Researcher: The target is PXO1-73: MLLLQMILNILLGDPHERQFEIRENIQLLSEQRAFNDLIERYGRSFLLNFRIRRFIGKHDARSLIHNPAKLQHFCEELECMIRKRRFFI

The starting minibinder is: SAIRILRRIIEILARNFPEYREMILDYGEDAVEILSYIIANPESREPAEIQAAYDFLDMAEELGRFMPPEARRELERLIREMRRRLERLQ

Predicted starting complex, target first:
Amino acid sequence: MLLLQMILNILLGDPHERQFEIRENIQLLSEQRAFNDLIERYGRSFLLNFRIRRFIGKHDARSLIHNPAKLQHFCEELECMIRKRRFFI
Amino acid sequence: SAIRILRRIIEILARNFPEYREMILDYGEDAVEILSYIIANPESREPAEIQAAYDFLDMAEELGRFMPPEARRELERLIREMRRRLERLQ
Repeated sequence: MLLLQMILNILLGDPHERQFEIRENIQLLSEQRAFNDLIERYGRSFLLNFRIRRFIGKHDARSLIHNPAKLQHFCEELECMIRKRRFFI
Repeated sequence: SAIRILRRIIEILARNFPEYREMILDYGEDAVEILSYIIANPESREPAEIQAAYDFLDMAEELGRFMPPEARRELERLIREMRRRLERLQ
């Protein structure tokens, strides 16, 4: 029980943590040039990486799209995660 | 079809891990959209897109180890069929 829950939390994220909706975040970010440059450069498949999805879900995309400096920092950190991703984690 | 197999895999996982159901279904909707795009656009396929699908199937197989035997066997059968279909997309 506890071991299984720990494994699932590592892979999928803790369901009891409050997170932003990932699909809504992606939709909002997809209107931004900095994020689309990552899609064009790396393809869309990084959006299926669980670590990357958890990272996207921890940020308020509504805030990011109105703050160019925070958006730039978010996309820089995201690119680092894309380059370091392993196949499924 | 490959899309139907993927949807069934997502359904089995969501049913067997109810605390994670919303996360599994949310992931599954994106996975279906991406796989649909790959199937519809054979000239623009990238190895990373196909590899992401294999990576998901590897994770699903590991999660199957925590499921009842009947559900695990059905999941494993679907994973094998999905792997065969992904090989054809390459």

Modeller: All structures and binding outcomes here are computed predictions, not assay measurements.

Researcher: Binder A52, in helix 3, grazes target S45. What does A52H do?

Modeller: Predicted affinity decreases. The mutant has no reliable pose; histidine may be too bulky here.

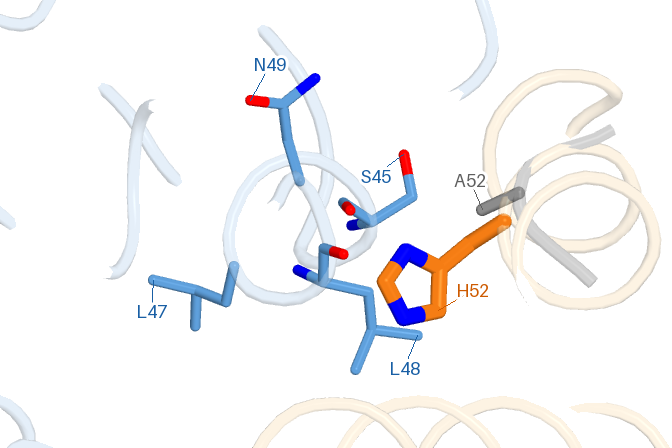
A52H overlaid on the earlier pose near target S45 and L48, with the old side chain gray, the new orange and target residues blue. Each close-up shows one of several predicted models, with close polar atoms joined by dashes; the discussion ignores those that don't recur across predictions.

Researcher: And D26Q? This helix 2 aspartate contacts target R23 and forms a salt bridge with R53.

Modeller: Computed binding hardly changes, so D26 stays. Glutamine still touches R23 and hydrogen-bonds to target E21, perhaps offsetting the lost bridge.

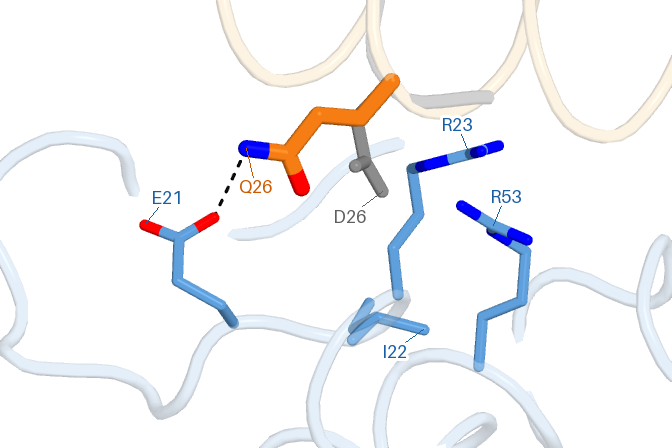
D26Q beside target E21, R23 and R53.

Researcher: What about I34Y, where helix 2 rests against target L48?

Modeller: It is a poorer predicted binder, with no dependable placement. The larger, more polar ring probably fits badly against that leucine.

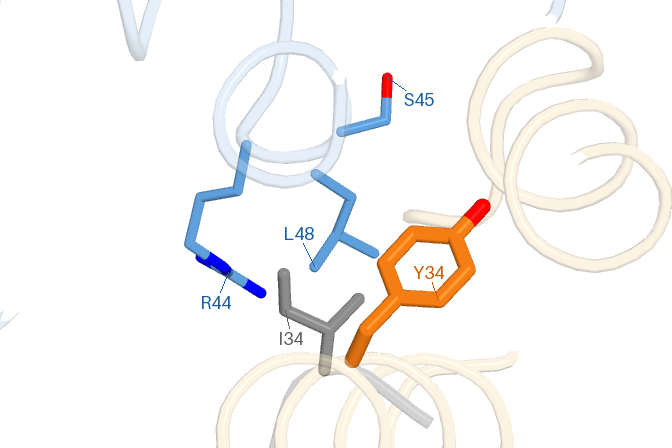
I34Y overlaid on the earlier pose near target R44, S45 and L48.

Researcher: In helix 2, M23 covers target L12, G13 and P15, while E29 and E33 pair with target R23. How does M23G/E29A/E33K fare?

Modeller: It is less likely to bind, by the model, and its pose is uncertain. Lost packing or salt bridges could be responsible, but the mutations cannot be separated.

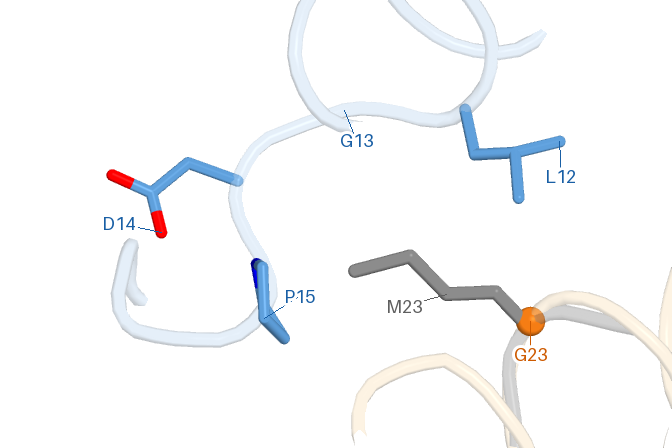
M23G overlaid on the earlier pose near target L12, G13 and P15.

Researcher: E49D shortens a helix 3 side chain that only brushes target R44 and S45. What follows?

Modeller: Computed binding goes up, making this the baseline. Aspartate sits against S45 and hydrogen-bonds to it, suggesting that the shorter reach positions the carboxylate better.

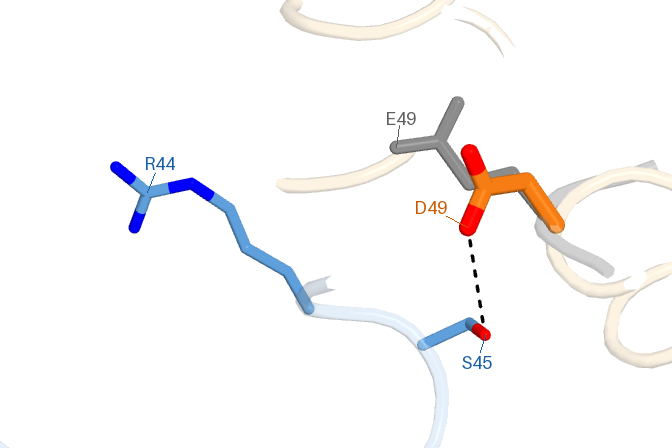
E49D beside target R44 and S45.

Researcher: And Y20R/M23F/E29R? Binder loop residue Y20 hydrogen-bonds to target Q5 and N9 and touches L8, L12 and P15. Binder M23 spans target L12 through P15, and E29 meets target R23.

Modeller: This mutant is predicted to bind better, and all three mutations carry forward. R20 keeps those partners and adds a hydrogen bond to target G13's backbone. F23 lies against target L12 and F50. These gains may outweigh placing R29 near positively charged R23, though no mutation earns individual credit.

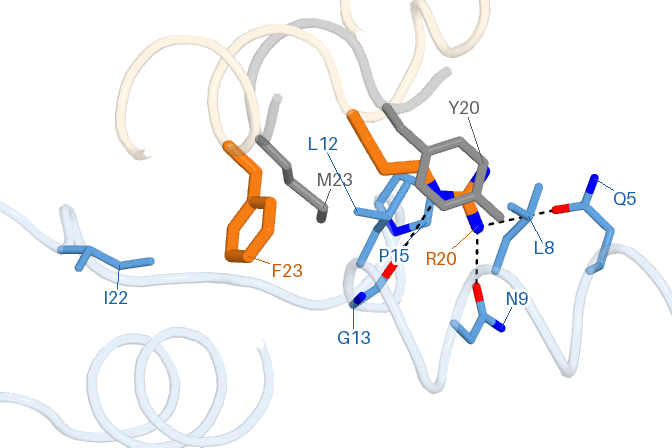
Y20R/M23F among target Q5, N9, L12 and G13.

Researcher: Binder D30, in helix 2, forms salt bridges with target R23 and R53. What does D30E give?

Modeller: Predicted affinity decreases sharply, and no trustworthy pose emerges. The charge is unchanged, so this baseline seems unable to accommodate the extra length.

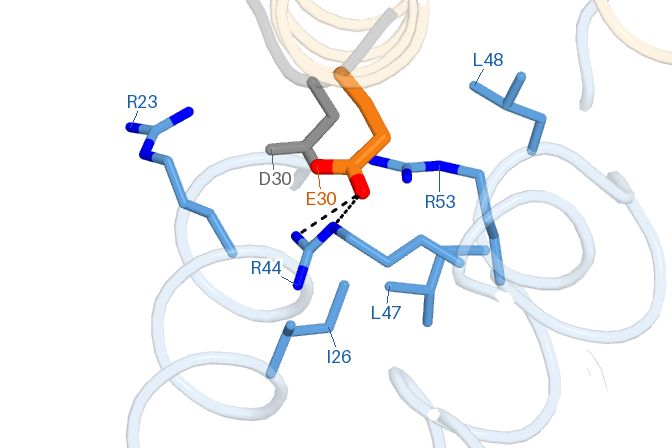
D30E near target R23 and R53.

Researcher: How about F23Y, adding a hydroxyl to the ring against target L12 and F50?

Modeller: Predicted binding is about level, so F23 stays. Tyrosine keeps both contacts and reaches target I22, while binder R20 loses its bond to target Q5. Either ring apparently serves.

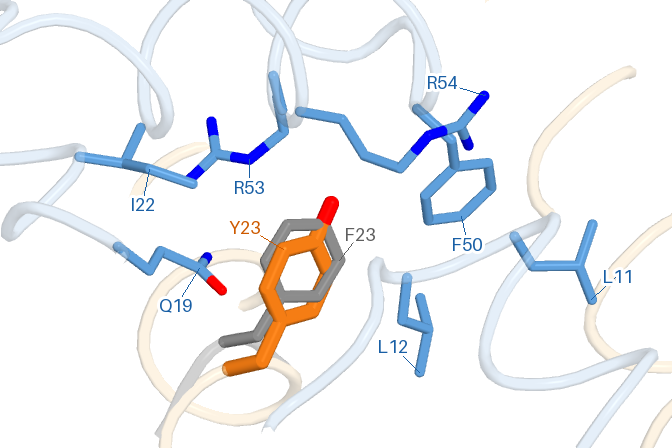
F23Y among target L12, I22 and F50.

Researcher: Binder Y27, in helix 2, nestles against target L48, F50 and R53 and hydrogen-bonds to L48's backbone. What happens with Y27D?

Modeller: It is a far poorer predicted binder, without a credible pose. Aspartate probably cannot replace the ring's broad nonpolar surface.

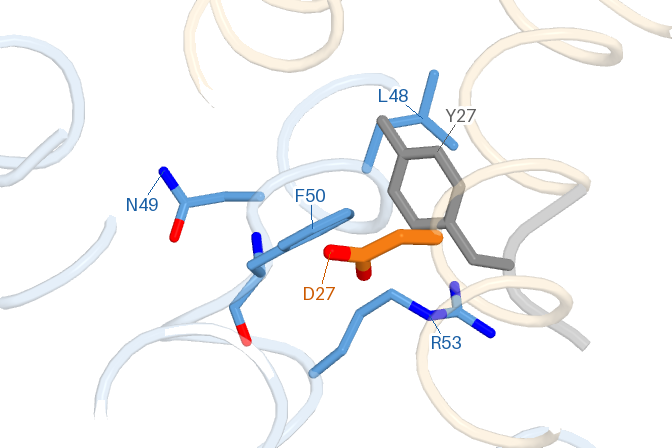
Y27D overlaid on the earlier pose near target L48, F50 and R53.

Researcher: And Y27R, replacing that same tyrosine?

Modeller: Computed binding goes down steeply. Arginine preserves the backbone bond and touches target F50 and R53, but binder F23 and M59 lose F50. Repulsion from R53 and disrupted packing are plausible causes.

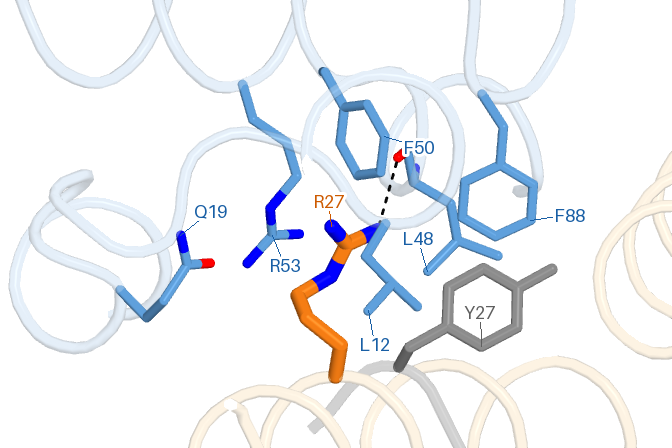
Y27R among target L48, F50 and R53.

Researcher: Back at binder A52, with its faint contact to target S45, what does A52L do?

Modeller: It is predicted to bind worse, although leucine contacts target S45, L48 and F87. Binder L63 loses target L11. Together with the histidine result, this suggests that bulk here disturbs the wider fit.

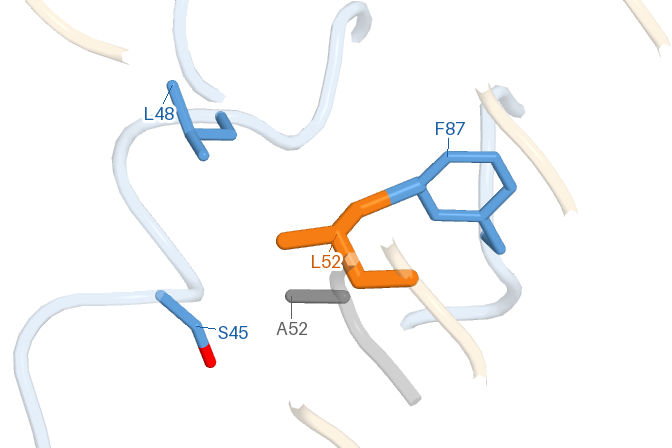
A52L beside target S45, L48 and F87.

Researcher: E62G removes a helix 3 side chain that skims target L11. How does it compare?

Modeller: Predicted affinity increases, and G62 joins the baseline. Glycine makes no persistent target contact. Elsewhere, binder D26 gains a salt bridge with target R18, while binder R20 loses its bond to target Q5. The contacts do not clearly explain the gain.

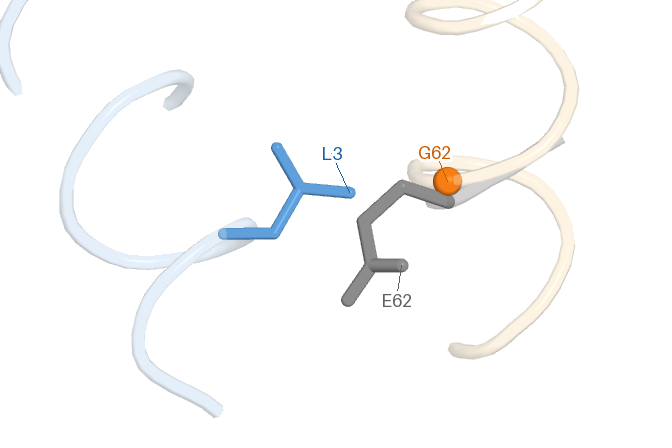
E62G near target L3, with the old binder overlaid on the new pose.

Researcher: What of M59Q, where helix 3 leans on target F50 and F88?

Modeller: The mutant is more likely to bind, by the model, and becomes the baseline. Glutamine keeps F88 and trades F50 for target I89. Binder F23, D26 and Y27 now touch target Q19, so the benefit may come from a resettled interface, despite losing the R18 bridge.

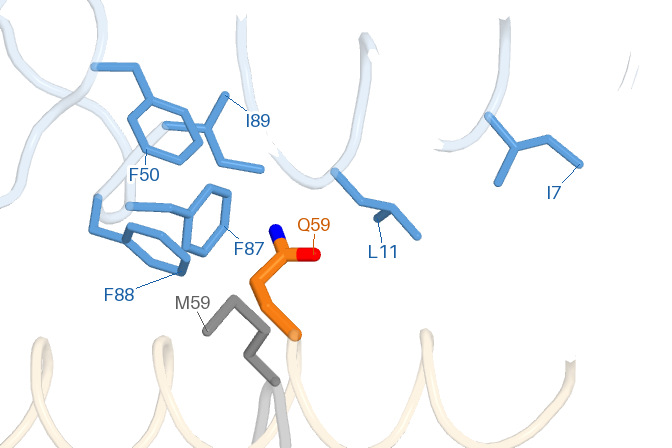
M59Q near target F50, F88 and I89.

Researcher: Binder I38, in helix 2, sits against target R44 and S45. And I38L?

Modeller: It is predicted to bind much worse and cannot be placed reliably. These side chains are the same size, so branching probably matters.

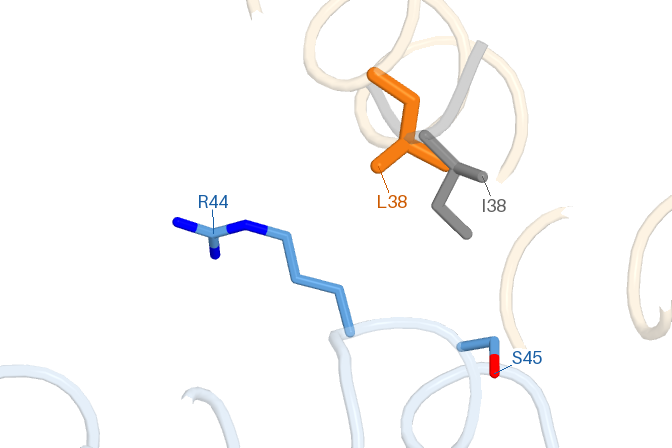
I38L beside target R44 and S45.

Researcher: E46R reverses a charge in a binder loop touching target Y42 and G43. What is the result?

Modeller: A better predicted binder, which becomes the baseline. Arginine retains both contacts and hydrogen-bonds to target E40's backbone. Its long reach and ability to donate hydrogen bonds likely help.

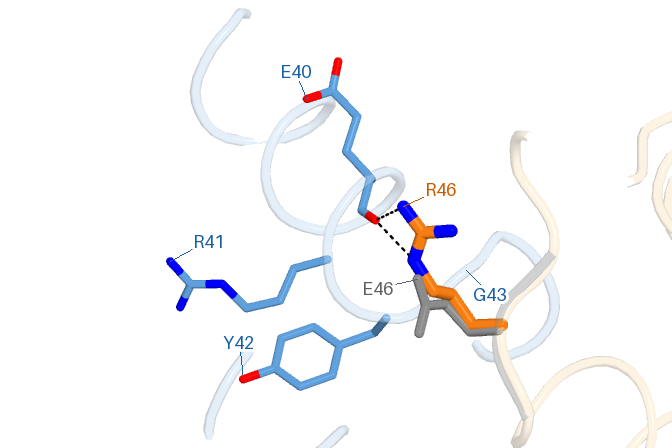
E46R beside target E40, Y42 and G43.

Researcher: On this baseline, D30 still bridges target R23 and R53. What does D30E do here?

Modeller: Predicted affinity is essentially unchanged, so D30 stays. Glutamate touches R23 but forms a salt bridge only with R53. The intervening mutations may make room for its length: the same substitution can behave very differently in different backgrounds.

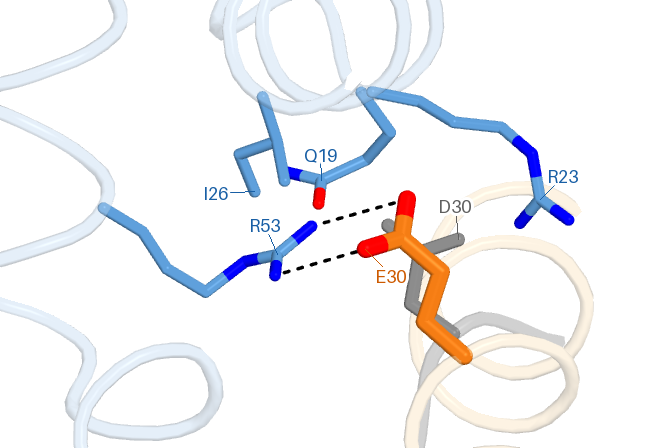
D30E near target Q19, R23 and R53.

Researcher: Which design ranks best overall?

Modeller: The one carrying Y20R/M23F/E29R/E46R/E49D/M59Q/E62G. It is predicted to bind far better than the start, with a confidently modelled interface.

Its sequence is: SAIRILRRIIEILARNFPERREFILDYGRDAVEILSYIIANPESRRPADIQAAYDFLDQAEGLGRFMPPEARRELERLIREMRRRLERLQ

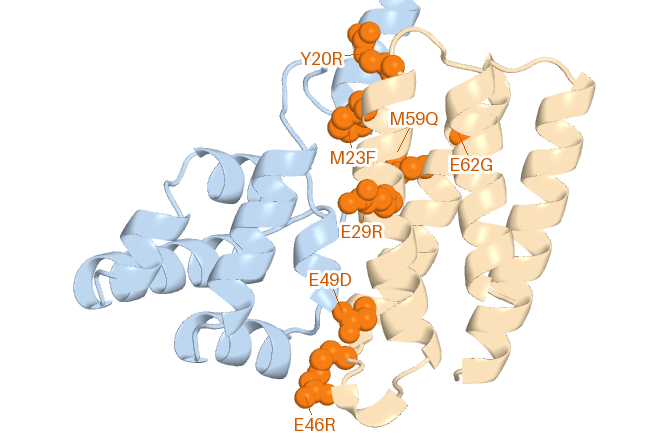
The final complex, with the target pale blue, the binder pale orange and side chains differing from the start as orange spheres.

Researcher: What does this target want from a binder?

Modeller: The predictions favor aromatic packing on the target's L12, L48 and F50 surface, supplied by phenylalanine or tyrosine at binder position 23 and tyrosine at 27, which also bonds to the target backbone. Beside them, an acid at 30 meets target R23 and R53, with aspartate the safer choice across backgrounds. Isoleucines at binder positions 34 and 38 suit the target stretch from R44 to L48.

Around that core, they favor polar side chains of suitable reach: binder D49 at target S45, R46 at target E40's backbone, and Q59 by target I89. Binder R20 fits by target N9, though its support comes from a combined mutant, and position 62 needs no side chain.

The changes to avoid, by the model, are added bulk at binder positions 34 or 52, leucine at 38, a charged residue at 27, and stripping the side chain from 23 while also replacing the acids at 29 and 33.